# Tuning a minibinder against the CRISPR Cascade subunit CasE

The target is CasE, a bacterial subunit of the CRISPR Cascade complex. The site in question combines an exposed beta strand with neighbouring helices and loops, and the binder is a 91-residue miniprotein.

Target sequence: MYLSRITLHTGQLSPAQLLHLVDRGEYVMHQWLWDLFPGGKERQFLYRREELQGAFRFFVLSQERPAESETFTIECRPFVSELRTGQSLCFNLRANPTICKAGKRHDLLMEAKRQVKGQAEGRDIWLHQQQAALDWLAAQGERSGFTLLDTSVDAYRQQQLRRENTRQLIQFSSVDYTGMLTVTDPGLFLQRLSQGYGKSRAFGCGLMLIKPGAEA

Starting binder sequence: MEMEVTMDEPVYRFEVPGLNEVEIRFEDGIIDSADVRDPGDYDVEIQQERTPEGQRFEIRASNDRGDRLLIRILARDDRVRITVRSRLRHR

Computed backbone of the complex, before any changes:
Amino acid sequence: MYLSRITLHTGQLSPAQLLHLVDRGEYVMHQWLWDLFPGGKERQFLYRREELQGAFRFFVLSQERPAESETFTIECRPFVSELRTGQSLCFNLRANPTICKAGKRHDLLMEAKRQVKGQAEGRDIWLHQQQAALDWLAAQGERSGFTLLDTSVDAYRQQQLRRENTRQLIQFSSVDYTGMLTVTDPGLFLQRLSQGYGKSRAFGCGLMLIKPGAEA
Amino acid sequence: MEMEVTMDEPVYRFEVPGLNEVEIRFEDGIIDSADVRDPGDYDVEIQQERTPEGQRFEIRASNDRGDRLLIRILARDDRVRITVRSRLRHR
């Protein structure tokens, strides 16, 4: 597997490309990123987008190296990690947590909001949603070889795209986590990290980024 | 175009040149939804974000004629700031 840092400098875009990006937002970026991985539609990668001043940056965990590009600056290396039980890591994760109720999948944080609707005000609703998101990730950890330490929910995002020509509706949501964790099973942790957490992976969810914790 | 609104009414509606009406719904002291009423031939992308500081909505509308609209709605506490940017008649 390969971990890549891919940077798109907006100053390198043509005026037409820049206008297209402003117009079409996330899914233009999505298409451009997919073009770097020509190994077929069945190949999967995990990615996370970051917005920088004058640039967009992607972290991509993939089975194959990204293709060469004159538009993107690409730094690619083999993904190698030596982890031990009890090791502390800092992490960032953008995930789409869902819950299954009555055979249907629901957005976890919308479900959490519905549970306290009419009983709480906006700040208290947010606190309840944050706790639901933290509980979900803790539960993921129990099955993924990690235990959460200090962890925060930085953002909850929801995106909707309606295409008039095709009457297509695309909806997804994401939660941003930042924090620390302890590795309880290194082999399982690496396996689950490579599979990704939650839904909406095609939209930049599921990749956990890790780095050494307090022992820097 | 910029405007500031408070959450005094459950619904706030405003017109955007080149697009019909935008509707913002408030509930429980927050923005519950923001959407475009009758977008016509526009493709519409709506992104919303909740953080500890507040809420942010971005509505992007575009069509095959090259018209583009960006609506940003920022809510912090009970104050709502709305910014509209447009680019019309692109070939």

In the starting model, binder strand 5 pairs with the target strand running from Y156 to R162. Binder strands 3 and 4 and the loop between them meet the target around K113, K117 and G122, while strands 6 and 7 reach target V22 and D23.

All structures and mutation effects here come from computational prediction rather than measurement. Each candidate is built from, and compared with, the baseline, meaning the best design so far.

## I46E and R68S

This pair underperforms the starting design in silico. On strand 7, binder R68 forms a salt bridge with target D23, which the short serine hardly reaches. On strand 5, E46 keeps the backbone hydrogen bond to target Q160 and adds a salt bridge to target R162, but binder D35 loses its own bridge to that arginine. The new charge pair may simply replace an existing one, though either mutation could be responsible for the decline. Neither is kept.

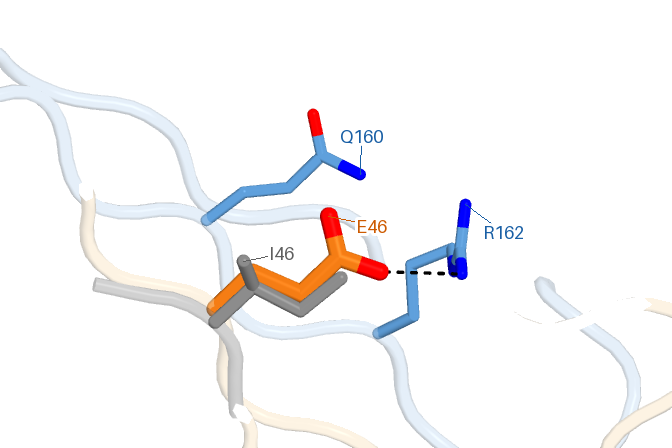
I46E beside target Q160 and R162, with the old side chain in gray, the new one in orange and target residues in blue. Here and below, any dashes link polar atoms that lie close in one sampled model; the discussion ignores those that don't recur across predictions.

## R50K

With R50K, the modelled interface deteriorates. Both residues at this strand 5 position lie against target W126 and pair with the backbone of target Y156. Arginine also hydrogen-bonds to the backbone of target G122, whereas lysine bonds to target Q129. Elsewhere, binder D43 loses its salt bridge to target R24. The charge is unchanged, so the reach and shape of arginine's guanidinium group probably matter. R50 stays.

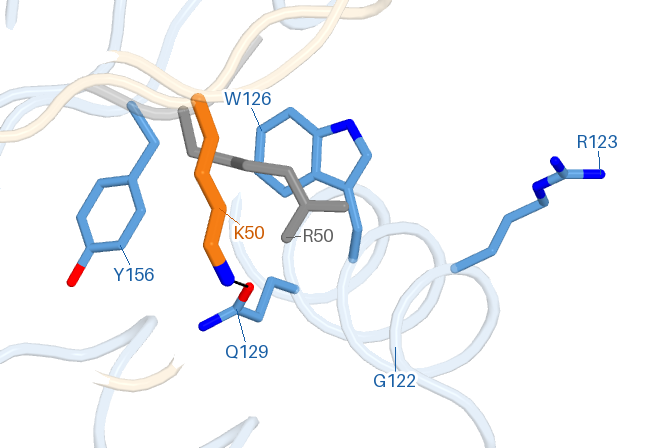
R50K with target G122, R123, W126, Q129 and Y156.

## E49K

The E49K candidate is predicted to bind far more weakly. Binder E49, on strand 5, rests against target R157 and forms a salt bridge with it. The variant cannot be placed reliably on the target, so its contacts are unknown. The likely cause is that lysine turns an attraction into a repulsion within the paired strands, and the mutation is dropped.

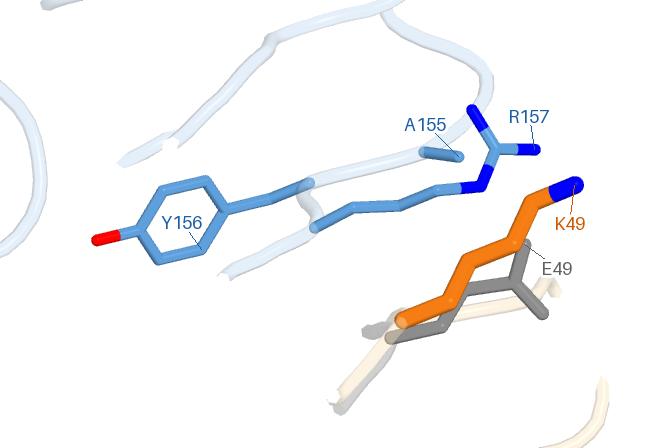
E49K laid onto the earlier design's pose, near target A155, Y156 and R157.

## R91H

R91H outperforms the baseline in silico. This is the binder's last residue, and neither arginine nor histidine holds a stable contact with the target. Elsewhere, binder I30 takes over from D28 against target I125, and D28 settles against target E121. Binder R50 loses its hydrogen bond to target G122, and R68 its packing against target D23. These shifts do not explain the gain. R91H is carried forward.

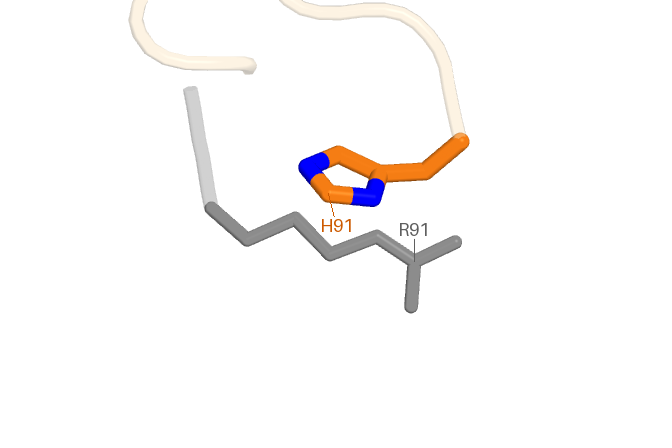
R91H, with the old binder laid onto the new pose and no target residue close enough to draw.

## E27D and I30V

Together, E27D and I30V make the modelled interface deteriorate. On strand 3, the change to aspartate trades a salt bridge with target K117 for contact with target G122, including a hydrogen bond to its backbone. On strand 4, V30 still meets G122 but no longer reaches target I125. Between them, binder D28 loses its hydrogen bonds to the backbone of target G118 and G122. Shortening the side chains seems to unsettle this loop, although their effects cannot be separated. Both mutations are discarded.

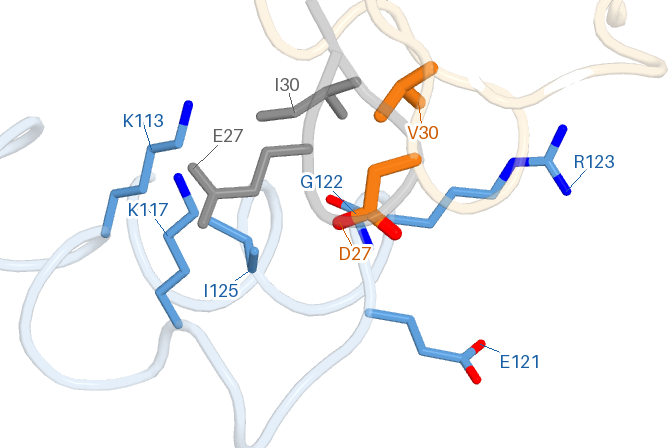
E27D and I30V among target K113, K117, E121, G122, R123 and I125.

## I46R

In silico, I46R underperforms by a wide margin. The arginine preserves the backbone pairing with target Q160 and adds packing and another hydrogen bond there. However, binder D35 loses its salt bridge to target R162, and binder D28 and I30 lose their packing against target E121 and I125, respectively. A positive charge near R162 may disturb that arginine, and losing isoleucine may leave the strand less well supported. Extra local contacts can come at a cost elsewhere, and the baseline keeps I46.

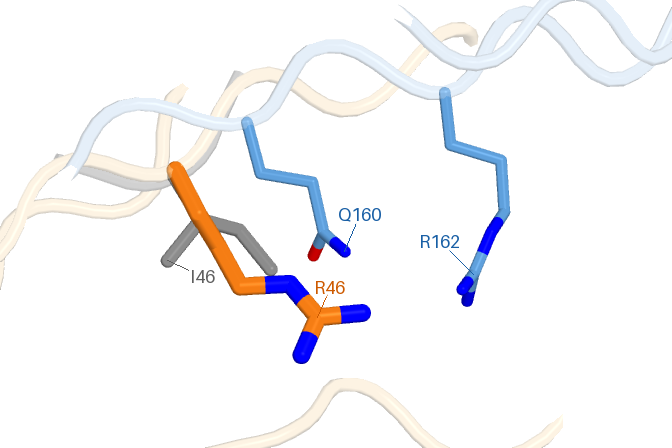
I46R next to target Q160 and R162.

## I46V

Weaker binding is also predicted for I46V. The backbone hydrogen bond to target Q160 survives, and binder V36 gains one to target R162, so the contacts offer no clear cause. With glutamate (in a pair), arginine and valine all falling short, one plausible reading is that isoleucine's hydrophobic bulk and shape help hold strand 5 in position. The baseline is unchanged.

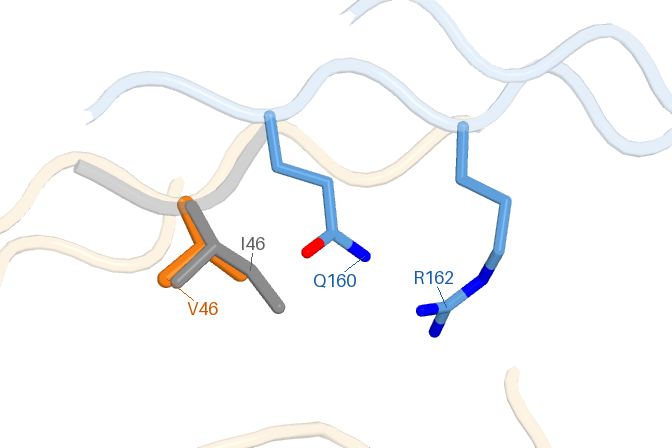
I46V next to target Q160 and R162.

## E45L

The modelled interface improves with E45L. The glutamate on strand 5 hydrogen-bonds to target Q159, while leucine sits against target L161. Binder Q47 picks up a hydrogen bond to Q159, so that polar group still has a partner. The gain plausibly comes from matching one nonpolar side chain with another at little cost in hydrogen bonding. E45L joins R91H in the baseline.

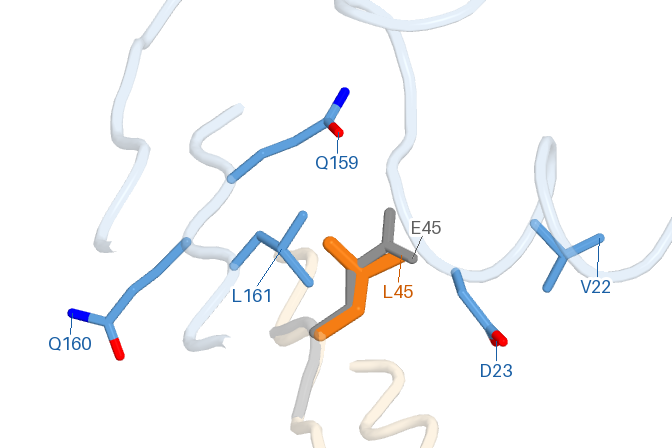
E45L with target V22, D23, Q159, Q160 and L161.

## E27W

This candidate is expected to bind more weakly than the baseline. Tryptophan lies against target K117 and I125 but cannot make glutamate's salt bridge, and K117 pairs with binder D32 instead. Binder D28 loses its hydrogen bond to target G118, and binder P52 comes away from target W126. Taken with the candidate containing E27D, this suggests that the position needs both glutamate's charge and its length. E27 is retained.

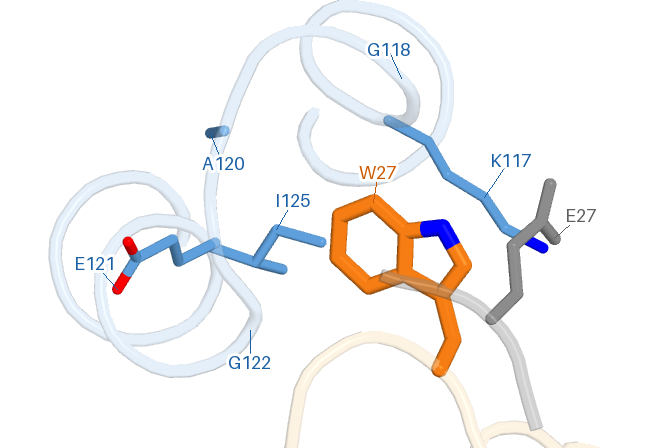
E27W with target K117, G118, A120, E121, G122 and I125.

## D41S

D41S performs about the same as the baseline in silico. Aspartate and serine at this binder loop position both only graze target E164. Nearby, binder D43 switches its salt bridge from target R163 to R24, and binder E27 and I30 gain some packing, with no evident net benefit. The mutation is not adopted.

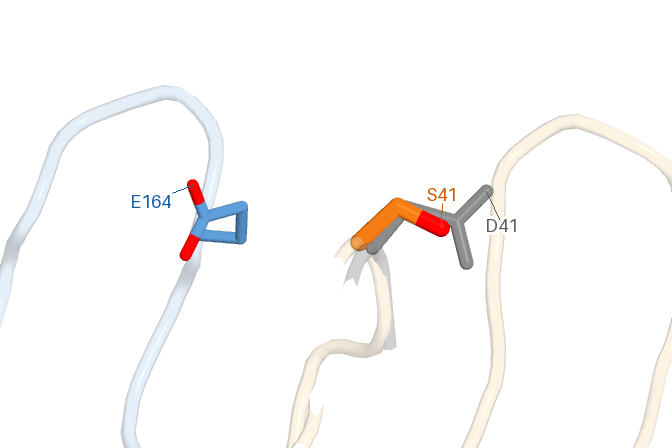
D41S beside target E164.

## G40N

Predicted binding is essentially unchanged by G40N. Glycine sits in the same binder loop, at the very fringe of target E164, and asparagine engages it no further. The added side chain apparently finds nothing useful to do, so G40 remains.

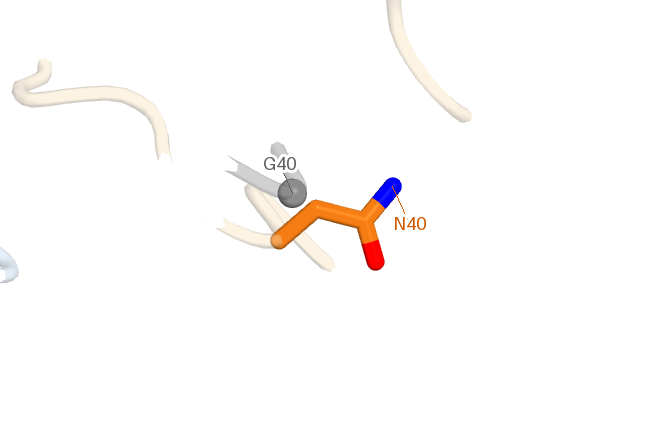
G40N, with no target residue close enough to draw.

## D28L

The D28L candidate underperforms in silico. In the loop between binder strands 3 and 4, aspartate hydrogen-bonds to the backbone of target G118, rests against E121 and pairs its own backbone with that of G122. Leucine replaces all this with packing against target K117 and I125. Exposed backbone in a target loop needs polar partners, which probably explains why a hydrophobic residue suits this spot less well. D28 stays.

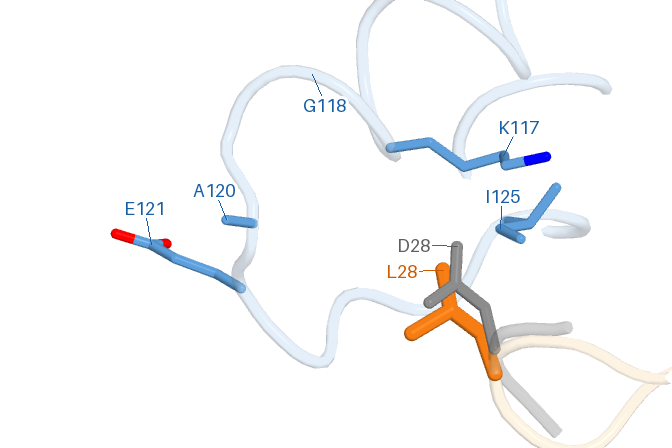
D28L among target K117, G118, A120, E121 and I125.

## D41M

With D41M, the modelled interface holds roughly level. Methionine lies against target E164, which aspartate scarcely reaches, and binder L45 gains contact with target R24. Since aspartate, serine and methionine all fare alike, position 41 appears to contribute little. The baseline does not change.

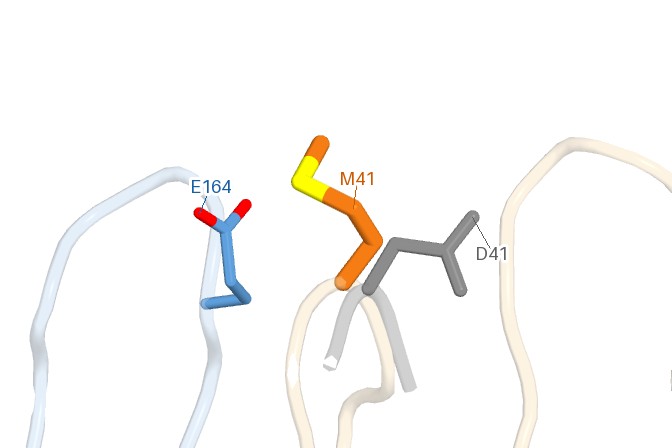
D41M beside target E164.

## Y42N

Y42N roughly matches the baseline in silico. The tyrosine in this binder loop only brushes target E164, and asparagine is similarly marginal against target R162 and E164. Binder D43 gains a salt bridge to target R24, and E27 gains packing against target K117, without shifting the outcome. Y42N is left out, and positions 40 to 42 all look peripheral.

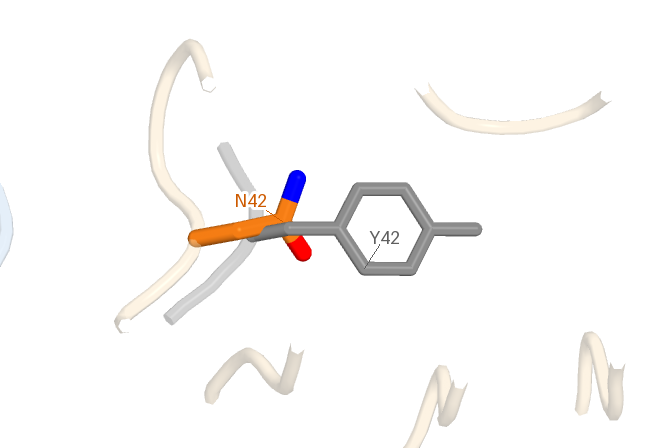
Y42N, with no target residue near enough to be shown.

## E15T and P52D

The candidate carrying E15T and P52D is predicted to bind more tightly. Position 15, on binder strand 2, has no lasting target contact in either form. P52, in the loop after strand 5, leans on target W126 and makes a backbone hydrogen bond to target R123. Aspartate keeps that bond, adds a salt bridge to R123 and hydrogen-bonds to target W126 and Q130. Further away, binder D43 and L45 engage target R24, and I30 reaches target K113.

A carboxylate is well suited to a cluster of hydrogen-bond donors that includes an arginine. That makes P52D the likelier contributor, but neither mutation is tested alone. Both enter the baseline.

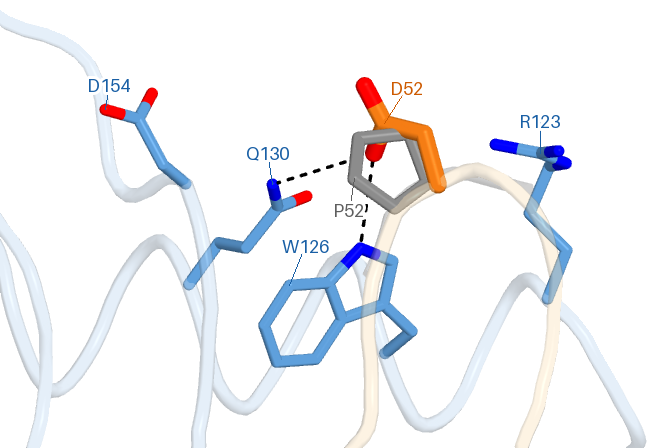
P52D with target R123, W126, Q130 and D154.

## D43T and Q47A

These strand 5 mutations leave predicted binding about where it is. T43 lies against target L161 and R163, giving up aspartate's salt bridge to target R24 and its hydrogen bond to the backbone of target E164. A47 loses glutamine's hydrogen bond and packing with target Q159. Those polar contacts may be worth little, or threonine's packing and preference for strands may offset their loss. Neither mutation is carried forward.

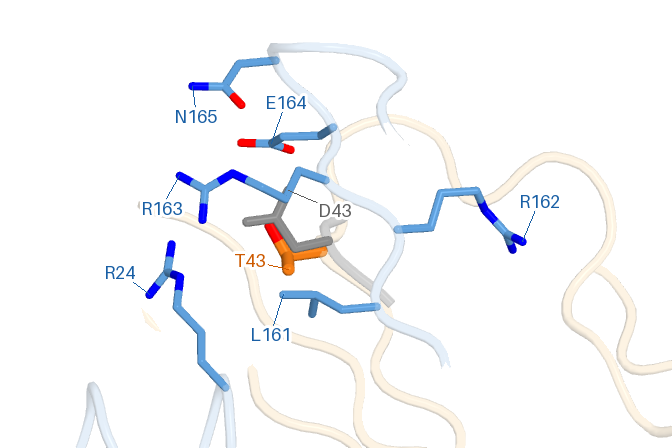
D43T with target R24, L161, R162, R163, E164 and N165.

## The final design and what CasE wants from a binder

The best design carries E15T, E45L, P52D and R91H. It far outperforms the start in silico, and its interface is predicted with confidence.

Final binder sequence: MEMEVTMDEPVYRFTVPGLNEVEIRFEDGIIDSADVRDPGDYDVLIQQERTDEGQRFEIRASNDRGDRLLIRILARDDRVRITVRSRLRHH

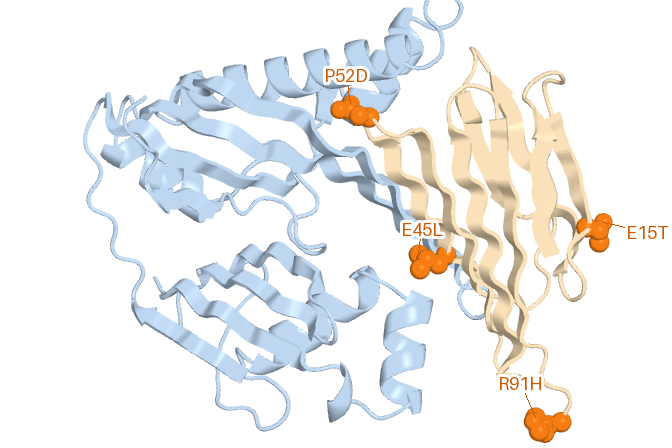
The whole final complex, with the target in pale blue, the binder in pale orange and side chains that differ from the start as orange spheres.

The predictions favor a binder strand whose backbone, at positions 44, 46, 48 and 50, pairs with target R162, Q160, Q158 and Y156. Along that strand, they prefer leucine at 45 against target L161, isoleucine at 46, glutamate at 49 opposite target R157 and arginine at 50 against target W126. Just beyond it, aspartate at 52 appears to suit target R123, W126 and Q130, though the evidence comes from a double mutation.

Beside the strand, the favored pattern is glutamate at 27 for target K117, aspartate at 28 for the target's loop backbone and probably isoleucine at 30 for target I125. The best model also retains salt bridges from binder D32, D35 and R68 to target K113, R162 and D23, respectively, none of them tested in isolation.

The predictions argue most strongly against a positive charge at binder position 46 or 49, each near a target arginine. They also disfavor large hydrophobic residues at 27 and 28, and even conservative trims such as I46V and R50K. Binder positions 40 to 42 tolerate the mutations tried but offer no predicted gain.